# Reading a nanobody interface on a Vibrio FeoA domain

The target was a FeoA domain-containing protein from Vibrio, from a family associated with ferrous iron uptake. Its site combined the N-terminus, a short helical stretch, the C-terminal strand and nearby loops. The binder was a 125-residue nanobody, numbered sequentially along its chain.

Target sequence: MSTVQPGQHYTVDKYTKEMSLDFRHRLMAMGMIPGSTFQVIRKAPLGDPIEIEVKGFLLSLRKKELSLLNISPRKL

Starting nanobody: QVQLVESGGGSVQAGGSLRLSCAASGTISRILAMGWFRQAPGKEREGVAALNILFDITYYADSVKGRFTVSLDNAKNTVYLQMNSLKPEDTALYYCAASRSVSIDLLEPDFYAYWGQGTQVTVSA

Backbone model:
Amino acid sequence: MSTVQPGQHYTVDKYTKEMSLDFRHRLMAMGMIPGSTFQVIRKAPLGDPIEIEVKGFLLSLRKKELSLLNISPRKL
Amino acid sequence: QVQLVESGGGSVQAGGSLRLSCAASGTISRILAMGWFRQAPGKEREGVAALNILFDITYYADSVKGRFTVSLDNAKNTVYLQMNSLKPEDTALYYCAASRSVSIDLLEPDFYAYWGQGTQVTVSA
């Protein structure tokens, strides 16, 4: 079973209503929207936050922030 | 195909402890979440405890918080539910469930696609 690892790809399935409008708008501006794919680039030394790449941009998000998204593994 | 097998159920006096196990097998490399649910006769299935495996975040129903602990041994592909300070109202059939997705809704049964057959826990006064 999978813990988050550098190099892995995931799909954003949908946003949840628990997300603030500000957070939702930040992700939309970066192209991290339902249907998009992101890649995990690295974990900080303590395992959090997580640096990801989406649409060519790097973004650091905390695991708690990422848990507000509905996420699944990228389809092979 | 994911198969889940619960074990560790039984009868115990109030105040006692039990540890449930859920062994996962099959195509489990893409499982990102696992949860424990329970159903007493005549009641709806309810979420008890869940683990966002992807981000290592745990969730608990208010009724079990501080008494139950969910954990994972990923080397054995097994999730556990440690149940302490058991009460008669904890009596139920306990199910393990698994999902290839994660979200904040991990205590909702509809989020899960894979289910075990359950293990009975009976707590007597």

All structures and binding effects were computed rather than measured. Each variant was built on, and compared with, the best design so far, called the parent. Every change was in the binder.

## L32T

The binder's Leu32, in CDR1, rested against the target's Ser72 and Pro73. L32T was expected to weaken binding greatly and was dropped. No reliable complex emerged. Threonine branches close to the backbone and adds a hydroxyl, either of which may have suited this spot poorly.

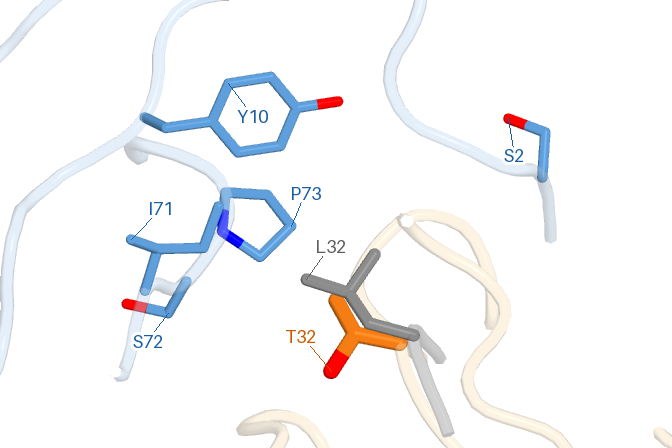
L32T beside target Ser2, Ser72 and Pro73, with the old side chain gray, the new one orange and target residues blue. These views use one predicted model apiece and draw its polar contacts as dashes; the text counts only contacts that most of the models share.

## I57K, F111L and A113D

Ile57 in CDR2 grazed the target's Lys63, Lys64 and Ser67, while Phe111 and Ala113 in CDR3 made no lasting contact. With I57K, F111L and A113D together, predicted affinity fell sharply, and the parent stayed. The binding geometry was uncertain. A new lysine near two target lysines could have been repelled, but the three effects were inseparable.

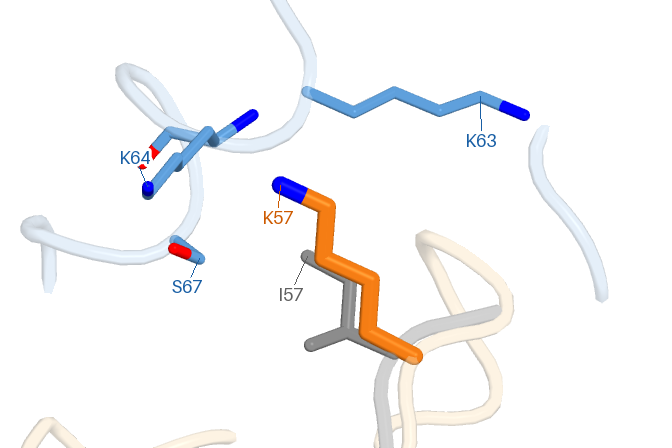
I57K, overlaid on the parent's pose, near target Lys63, Lys64 and Ser67.

## L32V, I53A and Y59T

This variant combined L32V, beside the target's Ser72 and Pro73, with two CDR2 changes: I53A, where isoleucine lay against target Met1, and Y59T, where tyrosine brushed target Ser67. It was probably a much worse binder and was discarded. It could not be placed with confidence. All three side chains shrank, so lost packing was plausible, though no single change could be blamed.

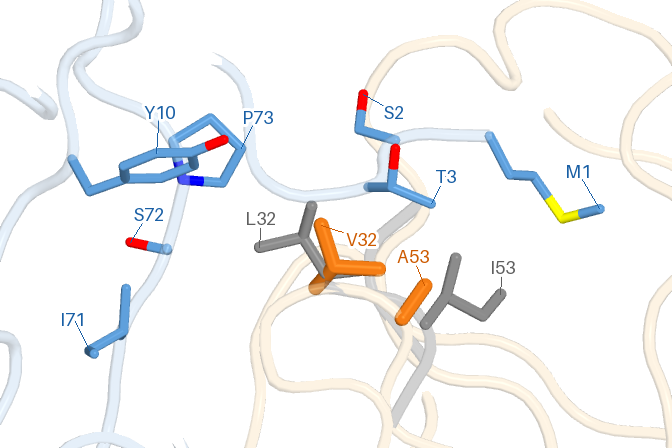
L32V and I53A, overlaid on the parent's pose, near target Met1, Ser72 and Pro73.

## R100F

Arg100 in CDR3 only skimmed the target's Ile71, Ser72 and Pro73. Introduced into the parent, R100F tightened predicted binding and was carried forward.

Phe100 itself made only faint contact with Ser72 and Pro73. The binder's Asn74 gained packing against target Met1, while its Arg30 lost packing on Pro73 and a hydrogen bond to the target's Arg74 backbone. These contacts did not clearly explain the gain.

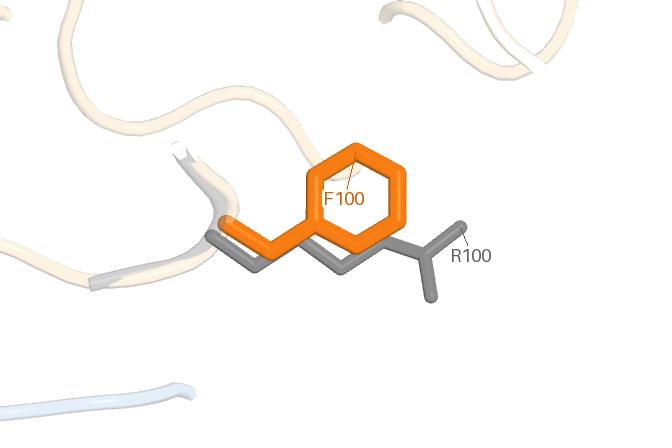
R100F, with no target residue close enough to be drawn.

## D105S

Asp105 in CDR3 sat close to the target's Glu18, pairing two negative charges. D105S was expected to weaken binding, and the aspartate stayed. Ser105 had no consistent target contact. Removing a like charge would ordinarily seem helpful, and the contacts left the loss unexplained.

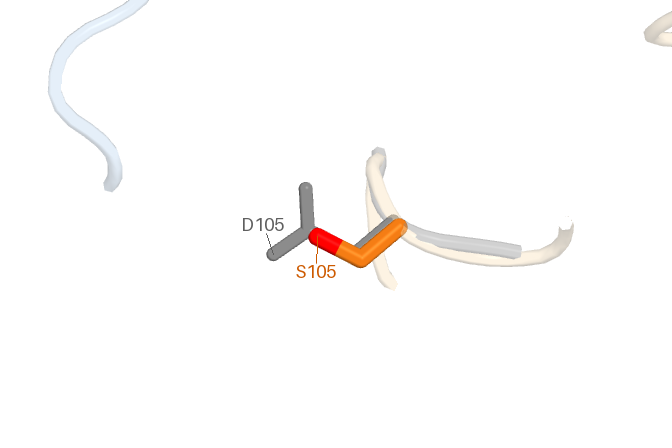
D105S, with no target residue close enough to be drawn.

## I104P

Ile104 in CDR3 nestled against the target's Thr16, Glu18 and Leu68. With I104P, predicted affinity improved, and this variant became the parent. Proline kept the same partners. Its ring restricts the backbone, so it may have held the loop in a suitable shape while still supplying a compact nonpolar surface.

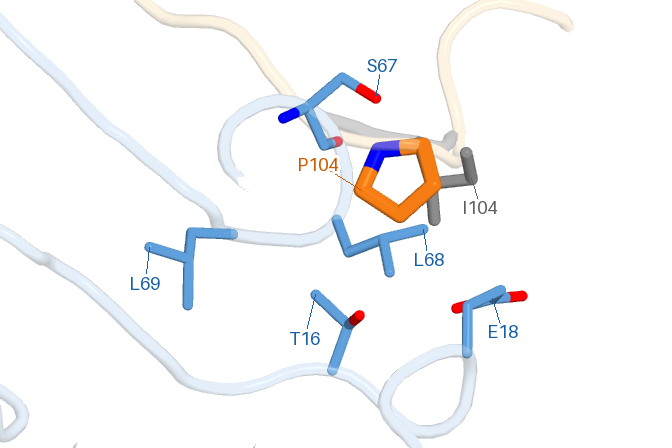
I104P beside target Thr16, Glu18 and Leu68.

## I31F

Ile31 in CDR1 packed against the target's Met1 and shared a backbone hydrogen bond with its Ser2. I31F probably made a worse binder and was not kept.

Phe31 retained that bond but lost the Met1 packing. The binder's Ser29 switched its hydrogen bond from Ser2 to Met1, and its Asn77 also bonded to the Met1 backbone. The aromatic ring apparently fitted the methionine less well, and the new bonds did not compensate.

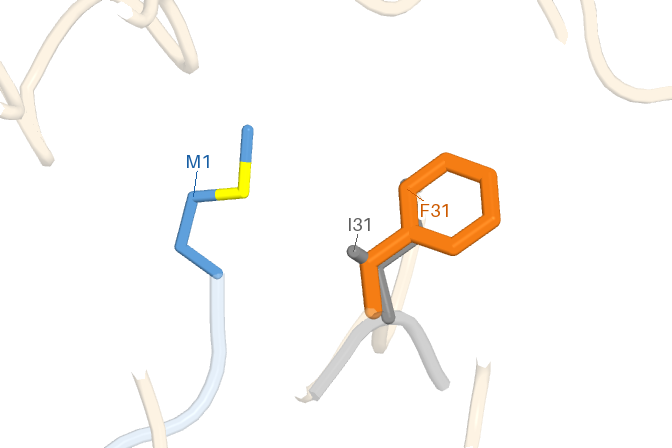
I31F beside target Met1.

## I53N

Ile53 in CDR2 was another of the nonpolar side chains around the target's Met1. Placed in the parent, I53N loosened predicted binding greatly, so isoleucine stayed.

Asn53 hydrogen-bonded to the backbone of target Met1 and Ser2, and the binder's Val79 gained contact with Met1. A polar group must shed water to form such bonds, so they were probably a poor exchange for hydrophobic packing.

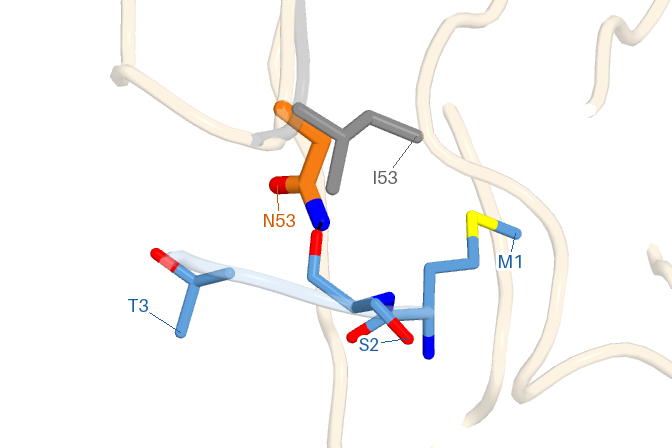
I53N beside target Met1, Ser2 and Thr3.

## L32R

L32R put a long, charged side chain where leucine met the target's Ser72 and Pro73. It was expected to weaken binding severely and was set aside. No dependable pose was found. Arginine may have been too large, or too costly to shield from water here.

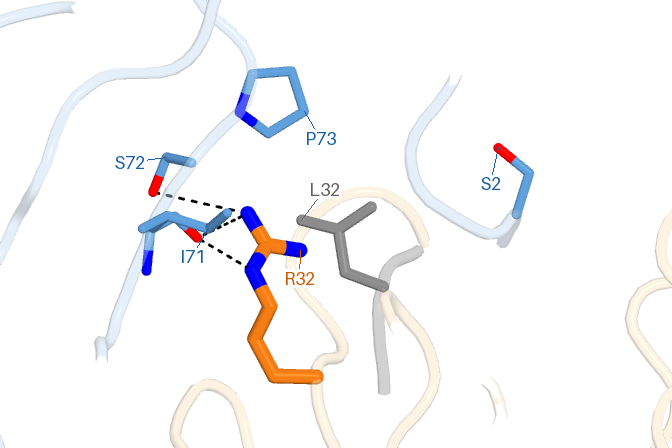
L32R near target Ser2, Ile71, Ser72 and Pro73.

## S101F

Ser101 in CDR3 lay against the target's Ser72. With S101F, predicted affinity worsened, and the parent stood. Phe101 still met Ser72, and the binder's Ser103 gained a hydrogen bond to target Asn70. The ring found no additional packing partner, perhaps because this polar patch offered it little.

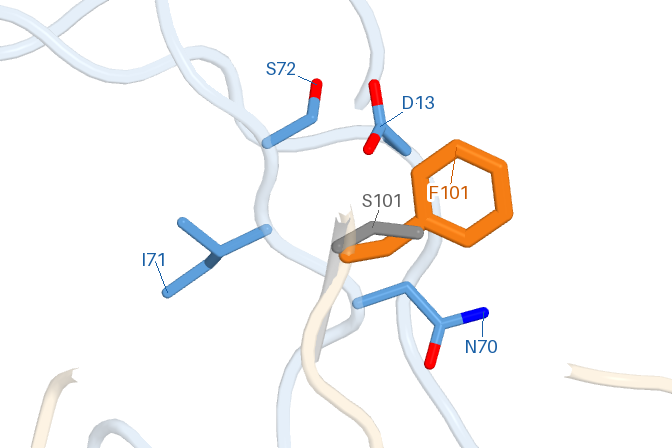
S101F near target Asp13, Asn70, Ile71 and Ser72.

## S103G

Ser103 in CDR3 leaned on the target's Asn70. S103G probably made a better binder and was carried forward.

Gly103 only brushed target Ser67, Leu69 and Asn70. The binder's Val102 gained a hydrogen bond to Asn70 involving the backbone, while its Ser101 lost packing on Ser72. Glycine's small size and backbone freedom may have let the loop settle better along the target strand.

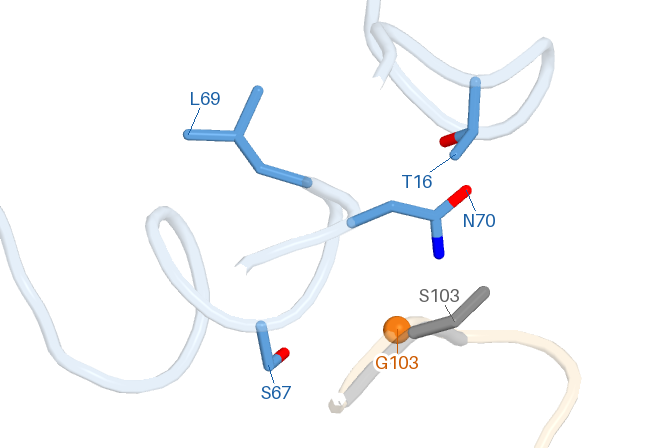
S103G near target Ser67, Leu69 and Asn70.

## N52L

Asn52 in CDR2 had only slight contact with the target's Ser67. Built into the parent, N52L loosened predicted binding greatly and was dropped. The complex became uncertain. So faint a contact could not explain this, though asparagine may have helped shape CDR2.

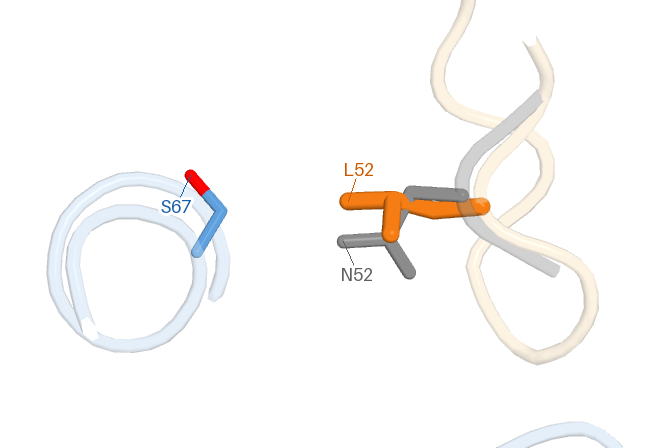
N52L, overlaid on the parent's pose, near target Ser67.

## F55I, G103T and P104W

Phe55 in CDR2 sat among the target's Val4, Lys63, Leu66, Ser67 and Ile71. Gly103 skimmed the region around target Asn70, and Pro104 met Thr16, Glu18 and Leu68. Together, F55I, G103T and P104W were expected to weaken binding greatly, and none was kept.

No convincing pose remained. Isoleucine may have underfilled the phenylalanine's site, or the larger CDR3 residues may have crowded the loop.

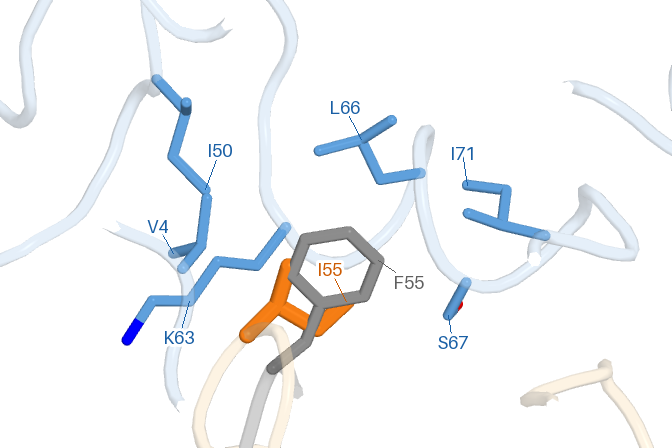
F55I among target Val4, Lys63, Leu66, Ser67 and Ile71.

## L54N

Leu54 in CDR2 packed against the target's Val4 and Tyr10 and made a backbone hydrogen bond with Val4. With L54N, predicted affinity dropped steeply, so leucine stayed. The binder had no well-defined placement. Asparagine is close to leucine in size but polar, suggesting that this patch needed a hydrophobic partner.

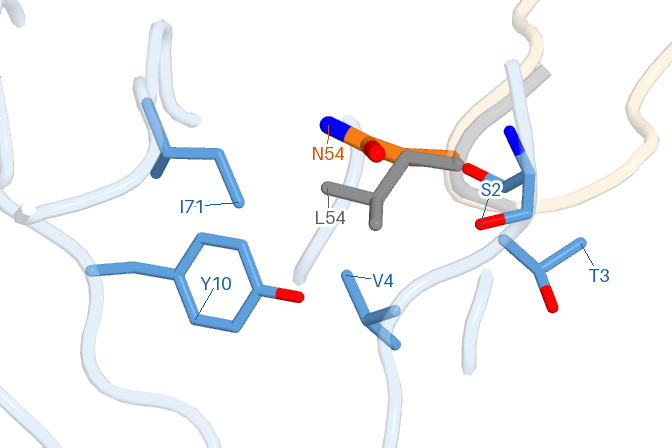
L54N near target Val4, Tyr10 and Ile71.

## Y59E, G103Y and D105E

Tyr59 brushed the target's Ser67, Gly103 lay lightly against its Ser67, Leu69 and Asn70, and Asp105 was near its Glu18. Combining Y59E, G103Y and D105E probably made a far worse binder, and the parent was retained. The pose was unreliable. Bulk at position 103 or a longer acid near Glu18 could have contributed, but neither was isolated.

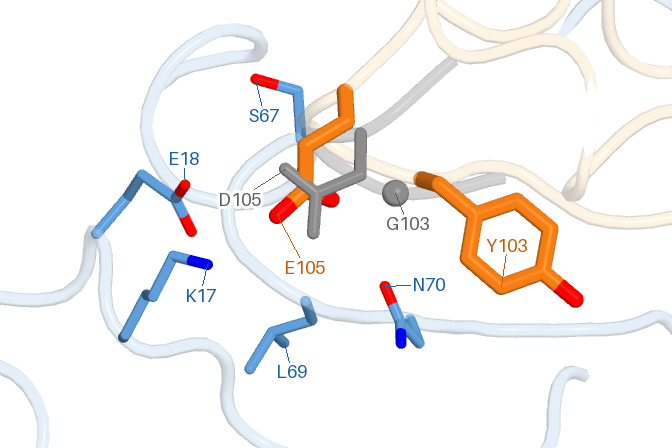
G103Y and D105E near target Glu18, Ser67, Leu69 and Asn70.

## L32G, F100T and D105S

Leu32 rested on the target's Ser72 and Pro73, Phe100 grazed Ile71 through Pro73, and Asp105 lay near Glu18. Introduced together, L32G, F100T and D105S tightened predicted binding, giving a new parent.

Gly32 brushed target Ser2, Thr100 packed against Pro73, and Ser105 lightly touched Glu18. The binder's Ile28 gained packing on Met1, its Arg30 regained the bond to the target's Arg74 backbone, and its Leu54 added a backbone bond with Ser2. Its Val102 lost the bond to Asn70.

Leucine was therefore dispensable at position 32 in this combination. Removing the side chain may have allowed a rearrangement that threonine, valine and arginine had not, with Thr100 taking over at Pro73. No change could be credited individually, and D105S alone had been unfavorable in an earlier parent.

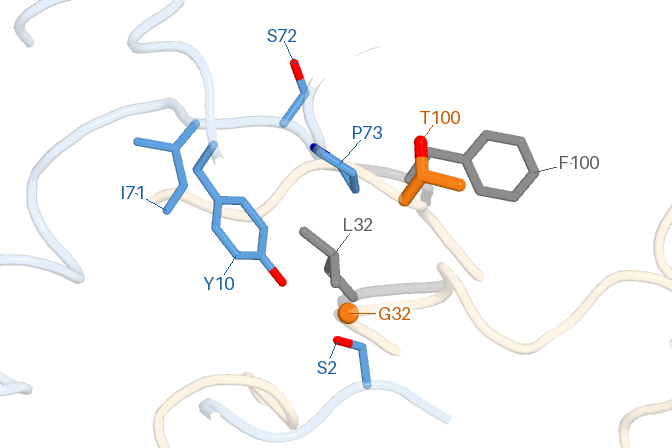
L32G and F100T near target Ser2, Ser72 and Pro73.

## P104Y

Pro104 still lay against the target's Thr16, Glu18 and Leu68. P104Y was expected to weaken binding and was not adopted.

Tyr104 kept Glu18 and Leu68 but lost Thr16. The binder's Ile53 and Ser101 gained packing on target Ser2 and Ser72, respectively. However, its Ile31 and Leu54 lost their backbone bonds with Ser2, and Leu54 lost contact with Thr3. The larger ring may have shifted the whole binder, disturbing the distant N-terminal contacts.

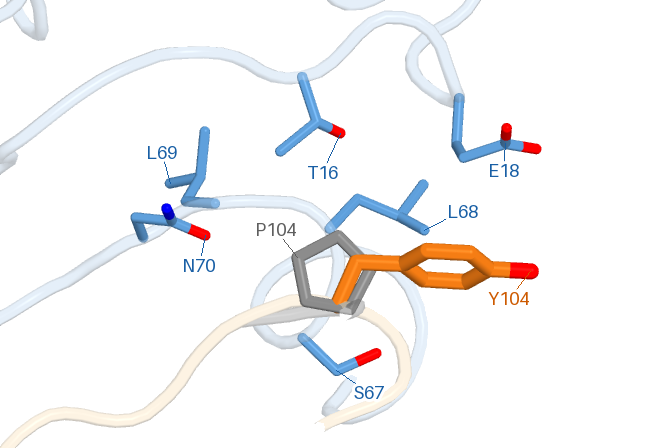
P104Y near target Thr16, Glu18 and Leu68.

## The resulting design

The best design carried L32G, R100T, S103G, I104P and D105S relative to the start. It was predicted to bind far better, with a confidently modelled interface.

Final nanobody: QVQLVESGGGSVQAGGSLRLSCAASGTISRIGAMGWFRQAPGKEREGVAALNILFDITYYADSVKGRFTVSLDNAKNTVYLQMNSLKPEDTALYYCAASTSVGPSLLEPDFYAYWGQGTQVTVSA

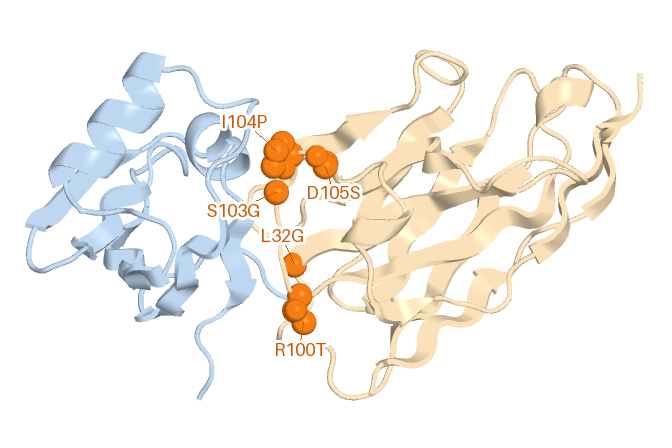
The final complex, with the target pale blue, the binder pale orange and side chains that differ from the start as orange spheres.

## What this target wanted from a binder

The predictions favored a nonpolar cradle for the target's Met1, formed by the binder's Ile28, Ile31, Met34 and Ile53, with framework Asn74 alongside. The binder's Leu54 covered target Val4 and Tyr10, and its Phe55 occupied the neighboring site by Leu66 and Ile71, although Phe55 was never changed alone. Backbone hydrogen bonds joined binder positions 31, 54 and 102 to target Ser2, Val4 and Ile71, while the binder's Arg30 bonded to the C-terminal backbone.

In CDR3, the predictions favored compact residues: glycine at 103 near target Asn70, and proline at 104 against Thr16, Glu18 and Leu68. Gly32, Thr100 and Ser105 were supported only as a set.

They disfavored asparagine at binder positions 53 and 54, leucine at 52, threonine or arginine at 32, and aromatic rings at 31, 101 and 104. Added hydrogen bonds did not reliably offset lost hydrophobic packing, and a residue with little target contact was not necessarily safe to replace.